# Fitting a helical minibinder to a Rhodotorula SCP2 domain

This site on an SCP2 domain-containing protein from Rhodotorula poses a problem of shape and polarity. It is lined with aliphatic and aromatic side chains, interspersed with lysines and other polar groups, so a binder has to cover greasy surface without stranding charges or hydrogen bonding partners.

Target sequence: MSIAVSEIPSTKLFDLIKEGLEGMSDKEKKDNIKKVNGIFEMNVKSGSNEATYTIDLKKEGKVYKGSAKPKADVTISLQDDVFQQLADGKINGQKAFMSGKLKVRGNIMLATKLDTVLKGAQKKANL

Starting binder: GEEEEEEEEEEEEEMEKFYPEFDELDAKQRRLKKNPSAKSREEFQKKFSEIASKAKGASPKVRNMILIFLLFYIIFFIIFNKLN

Computed backbone of the complex, before any changes:
């Protein structure tokens, strides 16, 4: 059963992630959960459309539409095209975050401070 | 105050140590995309695991940020393996 929203093309990626996790052996799935150990709530936007999905890589190794149950460790907001580029490996999460293409909740204070410091370090390099 | 500035500097320095690790992971990802094989998959997974392991020893704020970045690498890997 597809969990994609047709108005937001990149949400088909959640179908692929869900199916990919379901196709893993119990060992592979357990190893992936252990490595990440997080529940991620993702809000994907395209124009006036938006949808929320949860990737559970902490308890069950599942993907589902809607807000996290239990509470997410992190909430991420991004545009439809950004999510496609990330999933394709055309950009990485760090670069997307530094360019303002990822908006993060949960540890927003750390994320904000880190961005400020990195920009300051770039200015110092021009001395 | 000064204690807050020192804590922020320590977290920033801690975070900065991960940037070369992500550059290396990017290189492994590019190699995997270009030449899919058991070897290139293993090299990507090994580097991913090294970063994830180091993140467990980081302060909670740094660890959470590293996990957000790692999420997209694992998403890539899951989808890549399904399609290939």
């Amino acid at each position: 059963m597809s969990i994609a929203v047709s108005e937001i093309p990149s949400t088909k990626l959640f179908d692929l992630i869900k199916e990919g996790l379901e196709g893993m052996s119990d060992k592979e799935k357990k190893d992936n959960i252990k490595k990440v150990n997080g529940i991620f709530e993702m809000n994907v936007k395209s124009g006036s459309n938006e949808a929320t999905y949860t990737i559970d890589l902490k308890k069950e190794g599942k993907v589902y539409k809607g807000s996290a149950k239990p509470k997410a460790d992190v909430t991420i907001s991004l545009q439809d095209d950004v999510f496609q580029q990330l999933a394709d490996g055309k950009i990485n999460g760090q670069k997307a975050f530094m360019s303002g293409k990822l908006k993060v909740r949960g540890n927003i204070m750390l994320a904000t401070k880190l961005d400020t410091v990195l920009k300051g370090a770039q200015k110092k390099a021009n001395l | 105050g000064e204690e807050e500035e020192e804590e922020e500097e320590e977290e920033e320095e801690e975070m900065e140590k991960f940037y070369p690790e992500f550059d290396e992971l990017d290189a492994k990802q590019r190699r995997l995309k270009k030449n899919p094989s058991a070897k290139s998959r293993e090299e990507f997974q090994k580097k991913f695991s090294e970063i994830a392991s180091k993140a467990k020893g980081a302060s909670p704020k740094v660890r959470n940020m590293i996990l957000i970045f790692l999420l997209f690498y694992i998403i890539f890997f899951i989808i890549f393996n399904k399609l290939n």

The 84-residue binder meets the target with three helices, the third supplying most of the hydrophobic contact. All structures and outcomes here are computed rather than measured, and real binding may differ. Each step edits the parent, meaning the best design so far.

## 1. V62W/I79V

First comes V62W/I79V: predicted binding holds about level. In helix 3, W62 reaches the target's L110, K113 and L114, where valine made no steady contact. The shorter V79 keeps target L13 and L16 but loses I17, and the binder's Y73 loses its hydrogen bond to target N92. Gains and losses may cancel, and the parent stays.

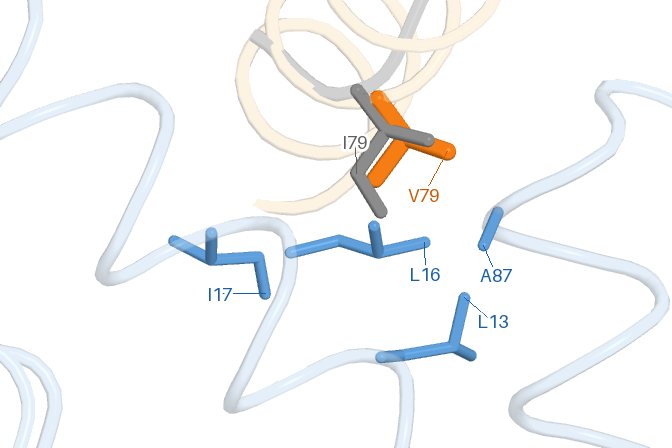
I79V beside target L13, L16, I17 and A87, with the old side chain gray, the new one orange and the target blue. Throughout, dashed lines are the polar contacts of just the one model drawn; the description keeps to bonds found in a majority of the models.

## 2. I68T

In this binder, I68T boosts predicted binding. Isoleucine in helix 3 lay against the target's V74 and V104, whereas threonine meets I76. The binder's M65 picks up V104, and its L71 picks up I55. Perhaps the smaller side chain lets the helix settle better against these strands. This becomes the parent.

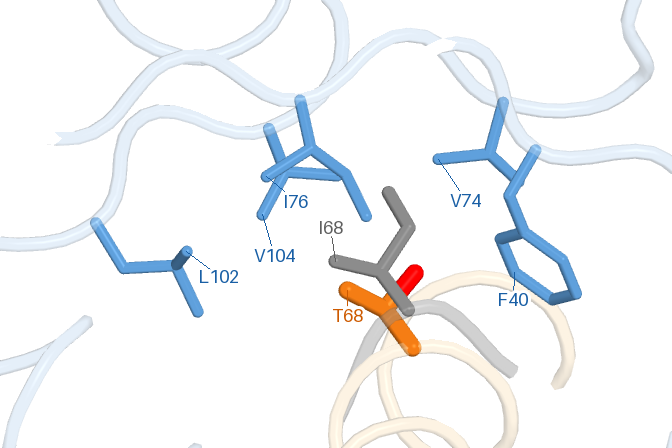
I68T with target V74, I76 and V104.

## 3. F22L/A52Y

As far as predicted binding goes, F22L/A52Y is detrimental. Position 22 in helix 1 only grazes target Q94 either way. In helix 2, alanine touched target K35, and Y52 adds a hydrogen bond to its backbone and contact with V36. However, the binder's S49 loses K35 and its L67 loses V36, so the ring may be displacing existing contacts.

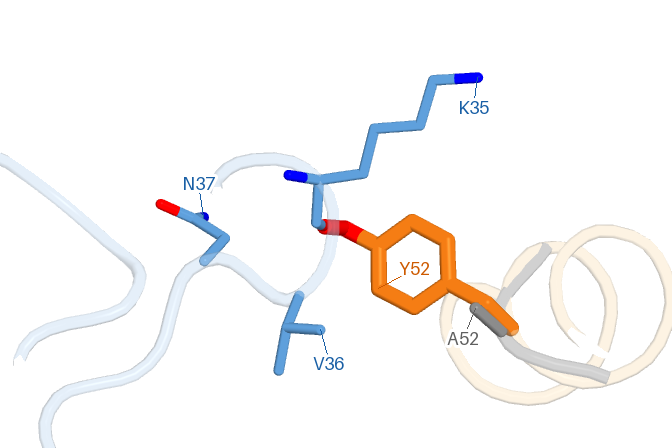
A52Y with target K35, V36 and N37.

## 4. F22G/F69D

With F22G/F69D, predicted binding worsens sharply, and the binder adopts a different pose. G22 gives up the faint contact with target Q94. F69 covered the target's G93, Q94 and F97, while aspartate hydrogen bonds to the G93 backbone but abandons F97. Losing aromatic packing and putting a flexible glycine in a helix could both contribute.

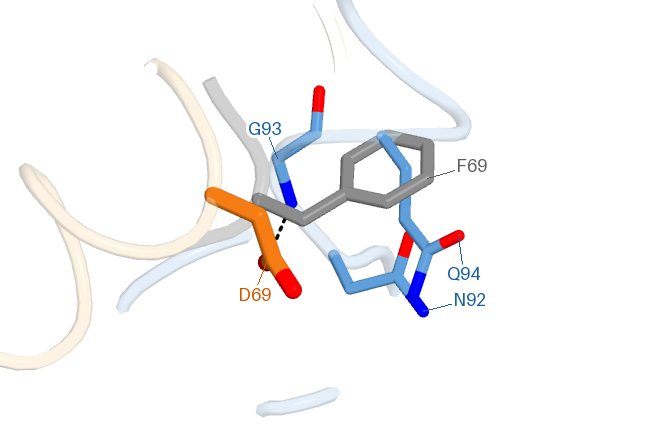
F69D near target N92, G93 and Q94, with the old binder laid onto the new pose.

## 5. E8Y/Q29Y

Here E8Y/Q29Y greatly reduces predicted binding. Neither helix 1 tyrosine touches the target steadily, and of the old residues only Q29 brushed it, at G89. Yet the pose shifts and the binder's S49 loses target K35. Contacts at the edited positions don't explain this.

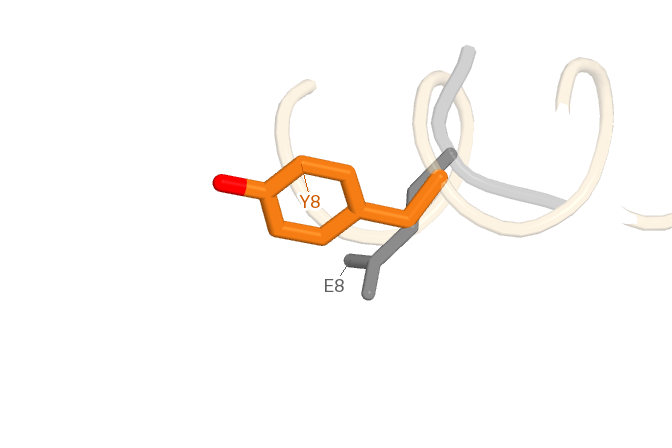
E8Y, with the old binder laid onto the new pose and no target residue close enough to draw.

## 6. L71Y

For modelled binding, L71Y is strongly detrimental. Leucine in helix 3 nestled against the target's F40 and I55, but tyrosine keeps only F40. The pose shifts, breaking hydrogen bonds from binder K33 to the target's D88 backbone and from binder S49 to target K35. This hydrophobic spot seems particular about side chain shape.

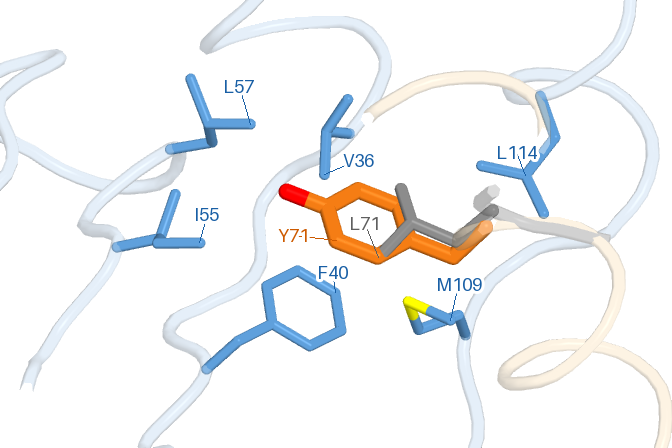
L71Y among target V36, F40, I55 and L57, with the old binder laid onto the new pose.

## 7. K33H/L71T

Next is K33H/L71T: predicted binding worsens greatly. The variant cannot be placed reliably, so its contacts are unknown. Histidine lacks the reach of the helix 1 lysine that bonded to the target's D88 backbone, and threonine is shorter and more polar than the leucine against target F40 and I55. Either could be responsible.

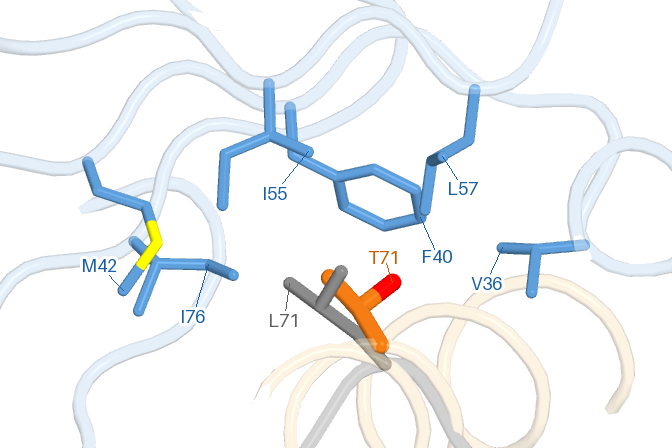
L71T near target F40 and I55, with the variant laid onto the parent's pose.

## 8. M65I

In this parent, M65I does not appreciably alter predicted binding. Methionine in helix 3 spanned the target's F97 and V104, and the shorter isoleucine retains only F97. Contact with V104 therefore looks dispensable here. The parent is unchanged.

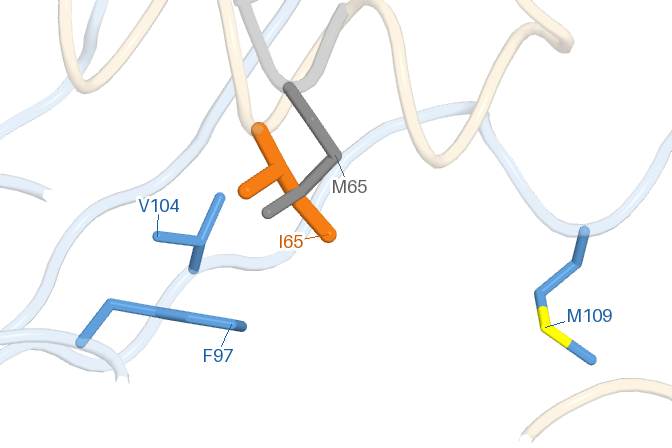
M65I with target F97, V104 and M109.

## 9. M65L/K82L

As for expected binding, M65L/K82L is very detrimental. L65 keeps target F97 and loses V104, as isoleucine did. Near the end of helix 3, K82 lay along target L16 and formed a salt bridge with E19, whereas leucine meets L21 and M24 in a shifted pose. The lost charge pair is a plausible cause, though it is not tested alone.

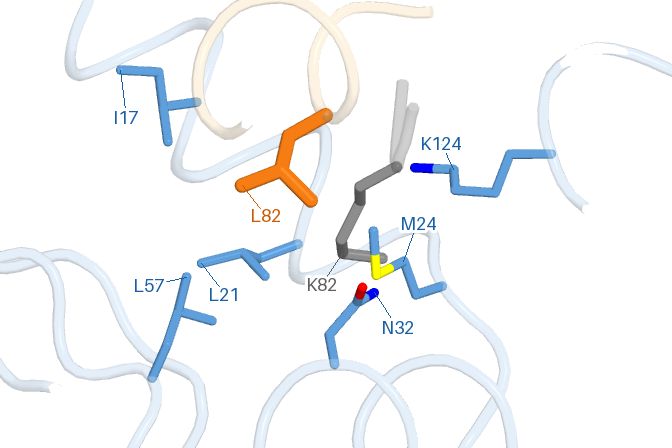
K82L near target I17, L21 and M24, with the old binder laid onto the new pose.

## 10. E12L/I74L

With E12L/I74L, predicted binding improves. Glutamate in helix 1 had no steady partner, but L12 rests against target L114, plausibly extending the hydrophobic interface. In helix 3, I74 pressed against target N32, while leucine only skims N32, V36 and L57. Their separate contributions are unknown, and both carry forward into the new parent.

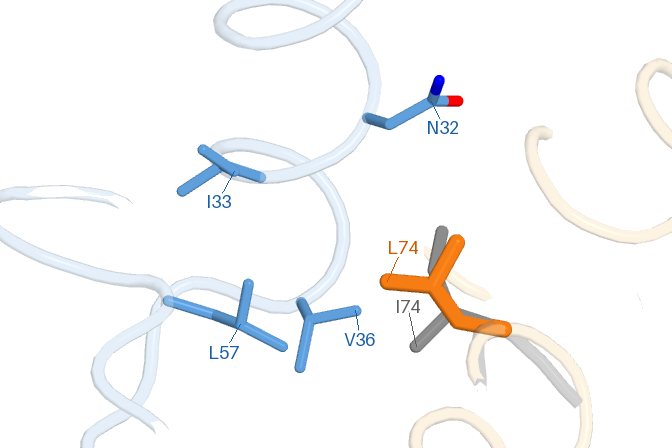
I74L with target N32, I33, V36 and L57.

## 11. A52Q/K61Y

In this design, A52Q/K61Y reduces predicted binding. Q52 touches target K35 as alanine did, but the binder's S49 loses its hydrogen bond there, as happened with Y52. In helix 3, Y61 trades lysine's glancing contacts with target N107 and M109 for packing against L110 and K113. The binder's L71 also loses target I55, so the added bulk may unsettle the fit.

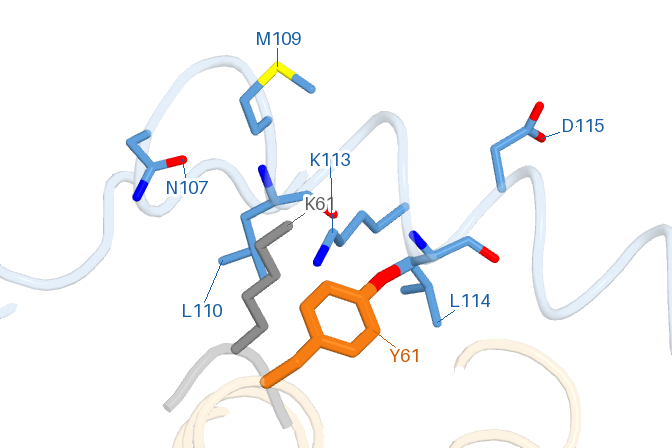
K61Y with target N107, M109, L110 and K113.

## 12. L71I/I78S

For predicted binding, L71I/I78S is highly detrimental. I71 keeps target F40 but loses I55, as tyrosine did. Further along helix 3, I78 lay against the target's I17, G20, L21 and M24, while serine just brushes I17 and G20. Both edits thin out hydrophobic packing, so either may matter.

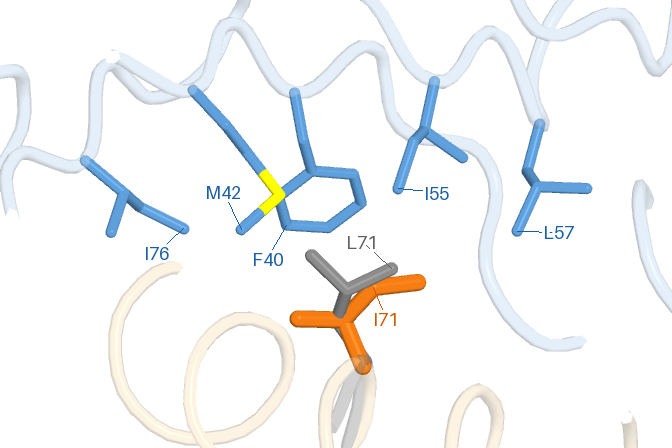
L71I with target F40, M42, I55 and L57.

## 13. K61F/I75K

Now for K61F/I75K: predicted binding falls steeply, and no dependable pose emerges. K61 had only light contact with the target, whereas I75 in helix 3 sat against its I17, F83 and A87. Burying a lysine there should be costly, although F61 cannot be ruled out.

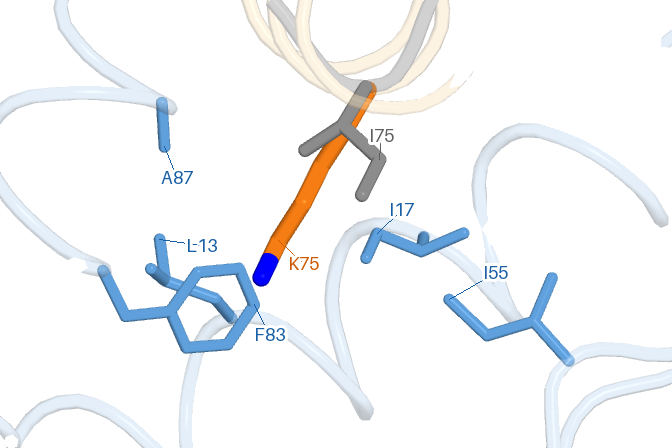
I75K near target I17, F83 and A87, with the variant laid onto the parent's pose.

## 14. F22Y/F72Y

Here F22Y/F72Y greatly reduces predicted binding, leaving the pose uncertain. Each edit adds a hydroxyl. F22 merely grazed target Q94, but F72 in helix 3 was enclosed by the target's M42, I76, L78, F83, L86 and L102. A hydroxyl in that greasy pocket is the likelier problem, though the edits are not separated.

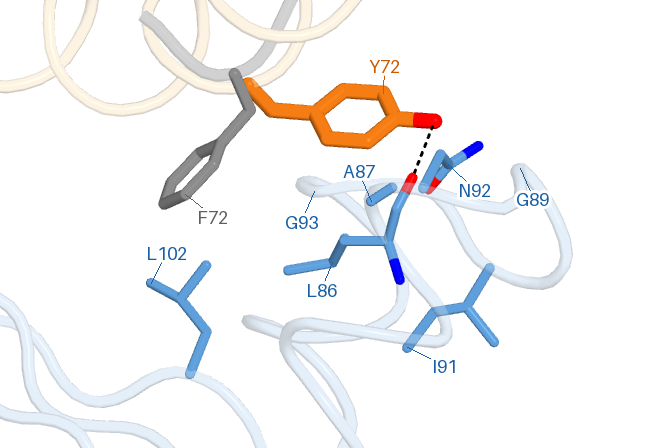
F72Y with target L86, A87, G93 and L102.

## 15. M65I/L67A

As far as predicted binding goes, M65I/L67A is beneficial. I65 keeps target F97 and exchanges V104 for N107. Nearby in helix 3, A67 meets target F40 where leucine met V36, and the binder's Y19 gains a hydrogen bond to the target's Q94 backbone. Trimming position 67 may allow a closer fit, since M65I alone was neutral, but that was in a different parent. Both edits are kept.

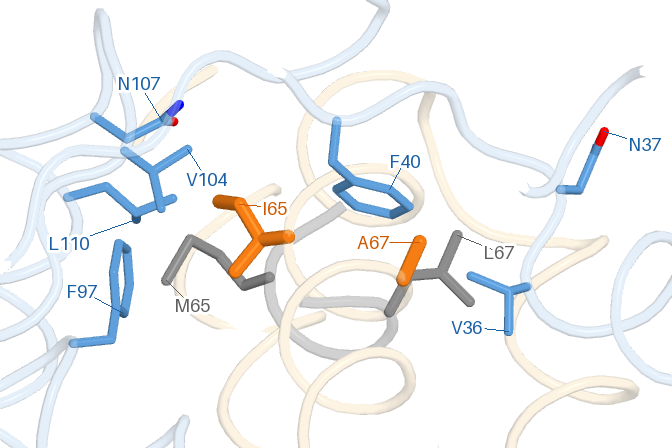
M65I/L67A with target V36, F40, F97, V104 and N107.

## 16. E5R/K61I

With E5R/K61I, predicted binding worsens. Position 5 in helix 1 has no steady target contact before or after. I61 keeps lysine's contact with target N107 and adds L110, but the binder's Y19 loses both its Q94 backbone bond and its contact with target L114. Disturbance of helix 1 may outweigh the local gain.

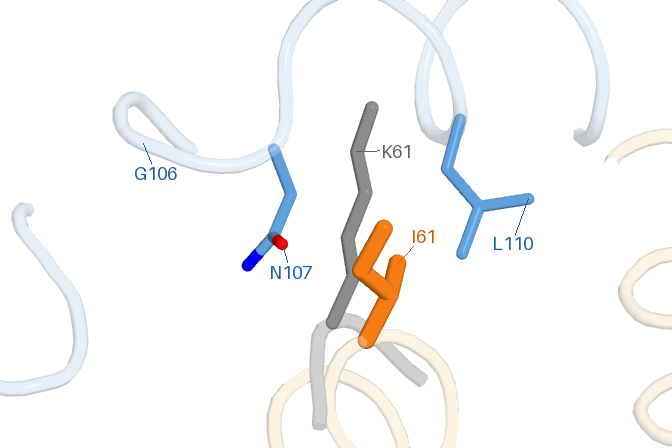
K61I with target G106, N107 and L110.

## 17. E16F/I65V

In this binder, E16F/I65V sharply reduces predicted binding. E16 in helix 1 lay against target V117, while phenylalanine only brushes Q94 and M98 in a shifted pose. V65 keeps target F97 but loses N107, and the binder's Y19 loses its bond to the Q94 backbone. Either the larger ring or the shorter valine could upset the fit.

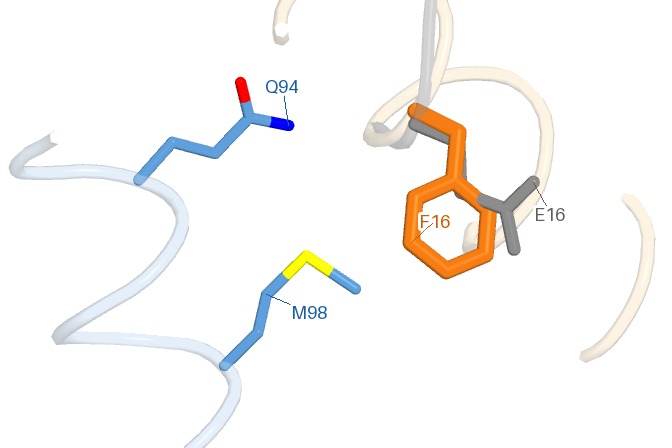
E16F near target Q94 and M98, with the old binder laid onto the new pose.

## 18. S49A

For modelled binding, S49A is about neutral. Alanine in helix 2 still touches target K35 but cannot make serine's hydrogen bond. Losing that bond is therefore unlikely to explain the earlier setbacks by itself. The parent stays.

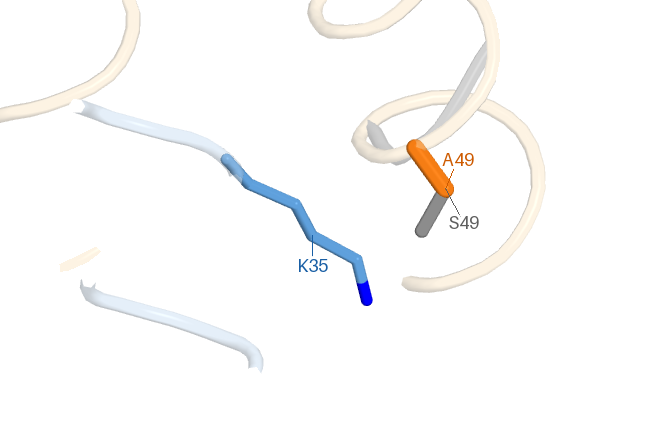
S49A with target K35.

## What this target wants

The best design comes from step 15 and carries E12L/M65I/L67A/I68T/I74L. It is predicted to bind far better than the starting design, with a confidently modelled interface.

Final binder: GEEEEEEEEEELEEMEKFYPEFDELDAKQRRLKKNPSAKSREEFQKKFSEIASKAKGASPKVRNIIATFLLFYLIFFIIFNKLN

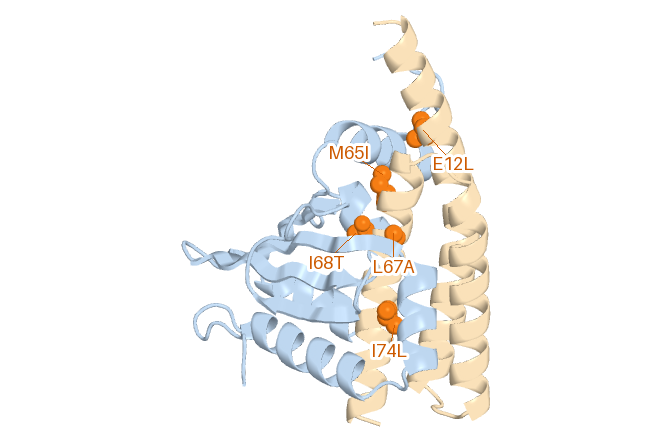
The final complex, with the target pale blue, the binder pale orange and side chains that differ from the start as orange spheres.

The predictions favor a closely fitted hydrophobic helix 3. The binder's F69 covers target F97, L71 meets F40 and I55, F72 fills the pocket around M42 and L86, and I75 and I78 lie against the helix bearing I17. Beside these, they favor small side chains, namely threonine at 68 and, less certainly, alanine at 67. Position 65 accepts methionine or isoleucine against target F97.

At the edges, the favored design has binder L12 against target L114, Y19 bonded to the Q94 backbone, K33 bonded to the D88 backbone and K82 paired with E19. Binder position 49 takes serine or alanine.

The predictions argue against replacing L71, putting charges or hydroxyls at 69, 72, 75 or 78, enlarging A52, or swapping K61 for a hydrophobic residue. Apart from L71Y, these warnings rest on paired edits, so the individual blame remains an inference.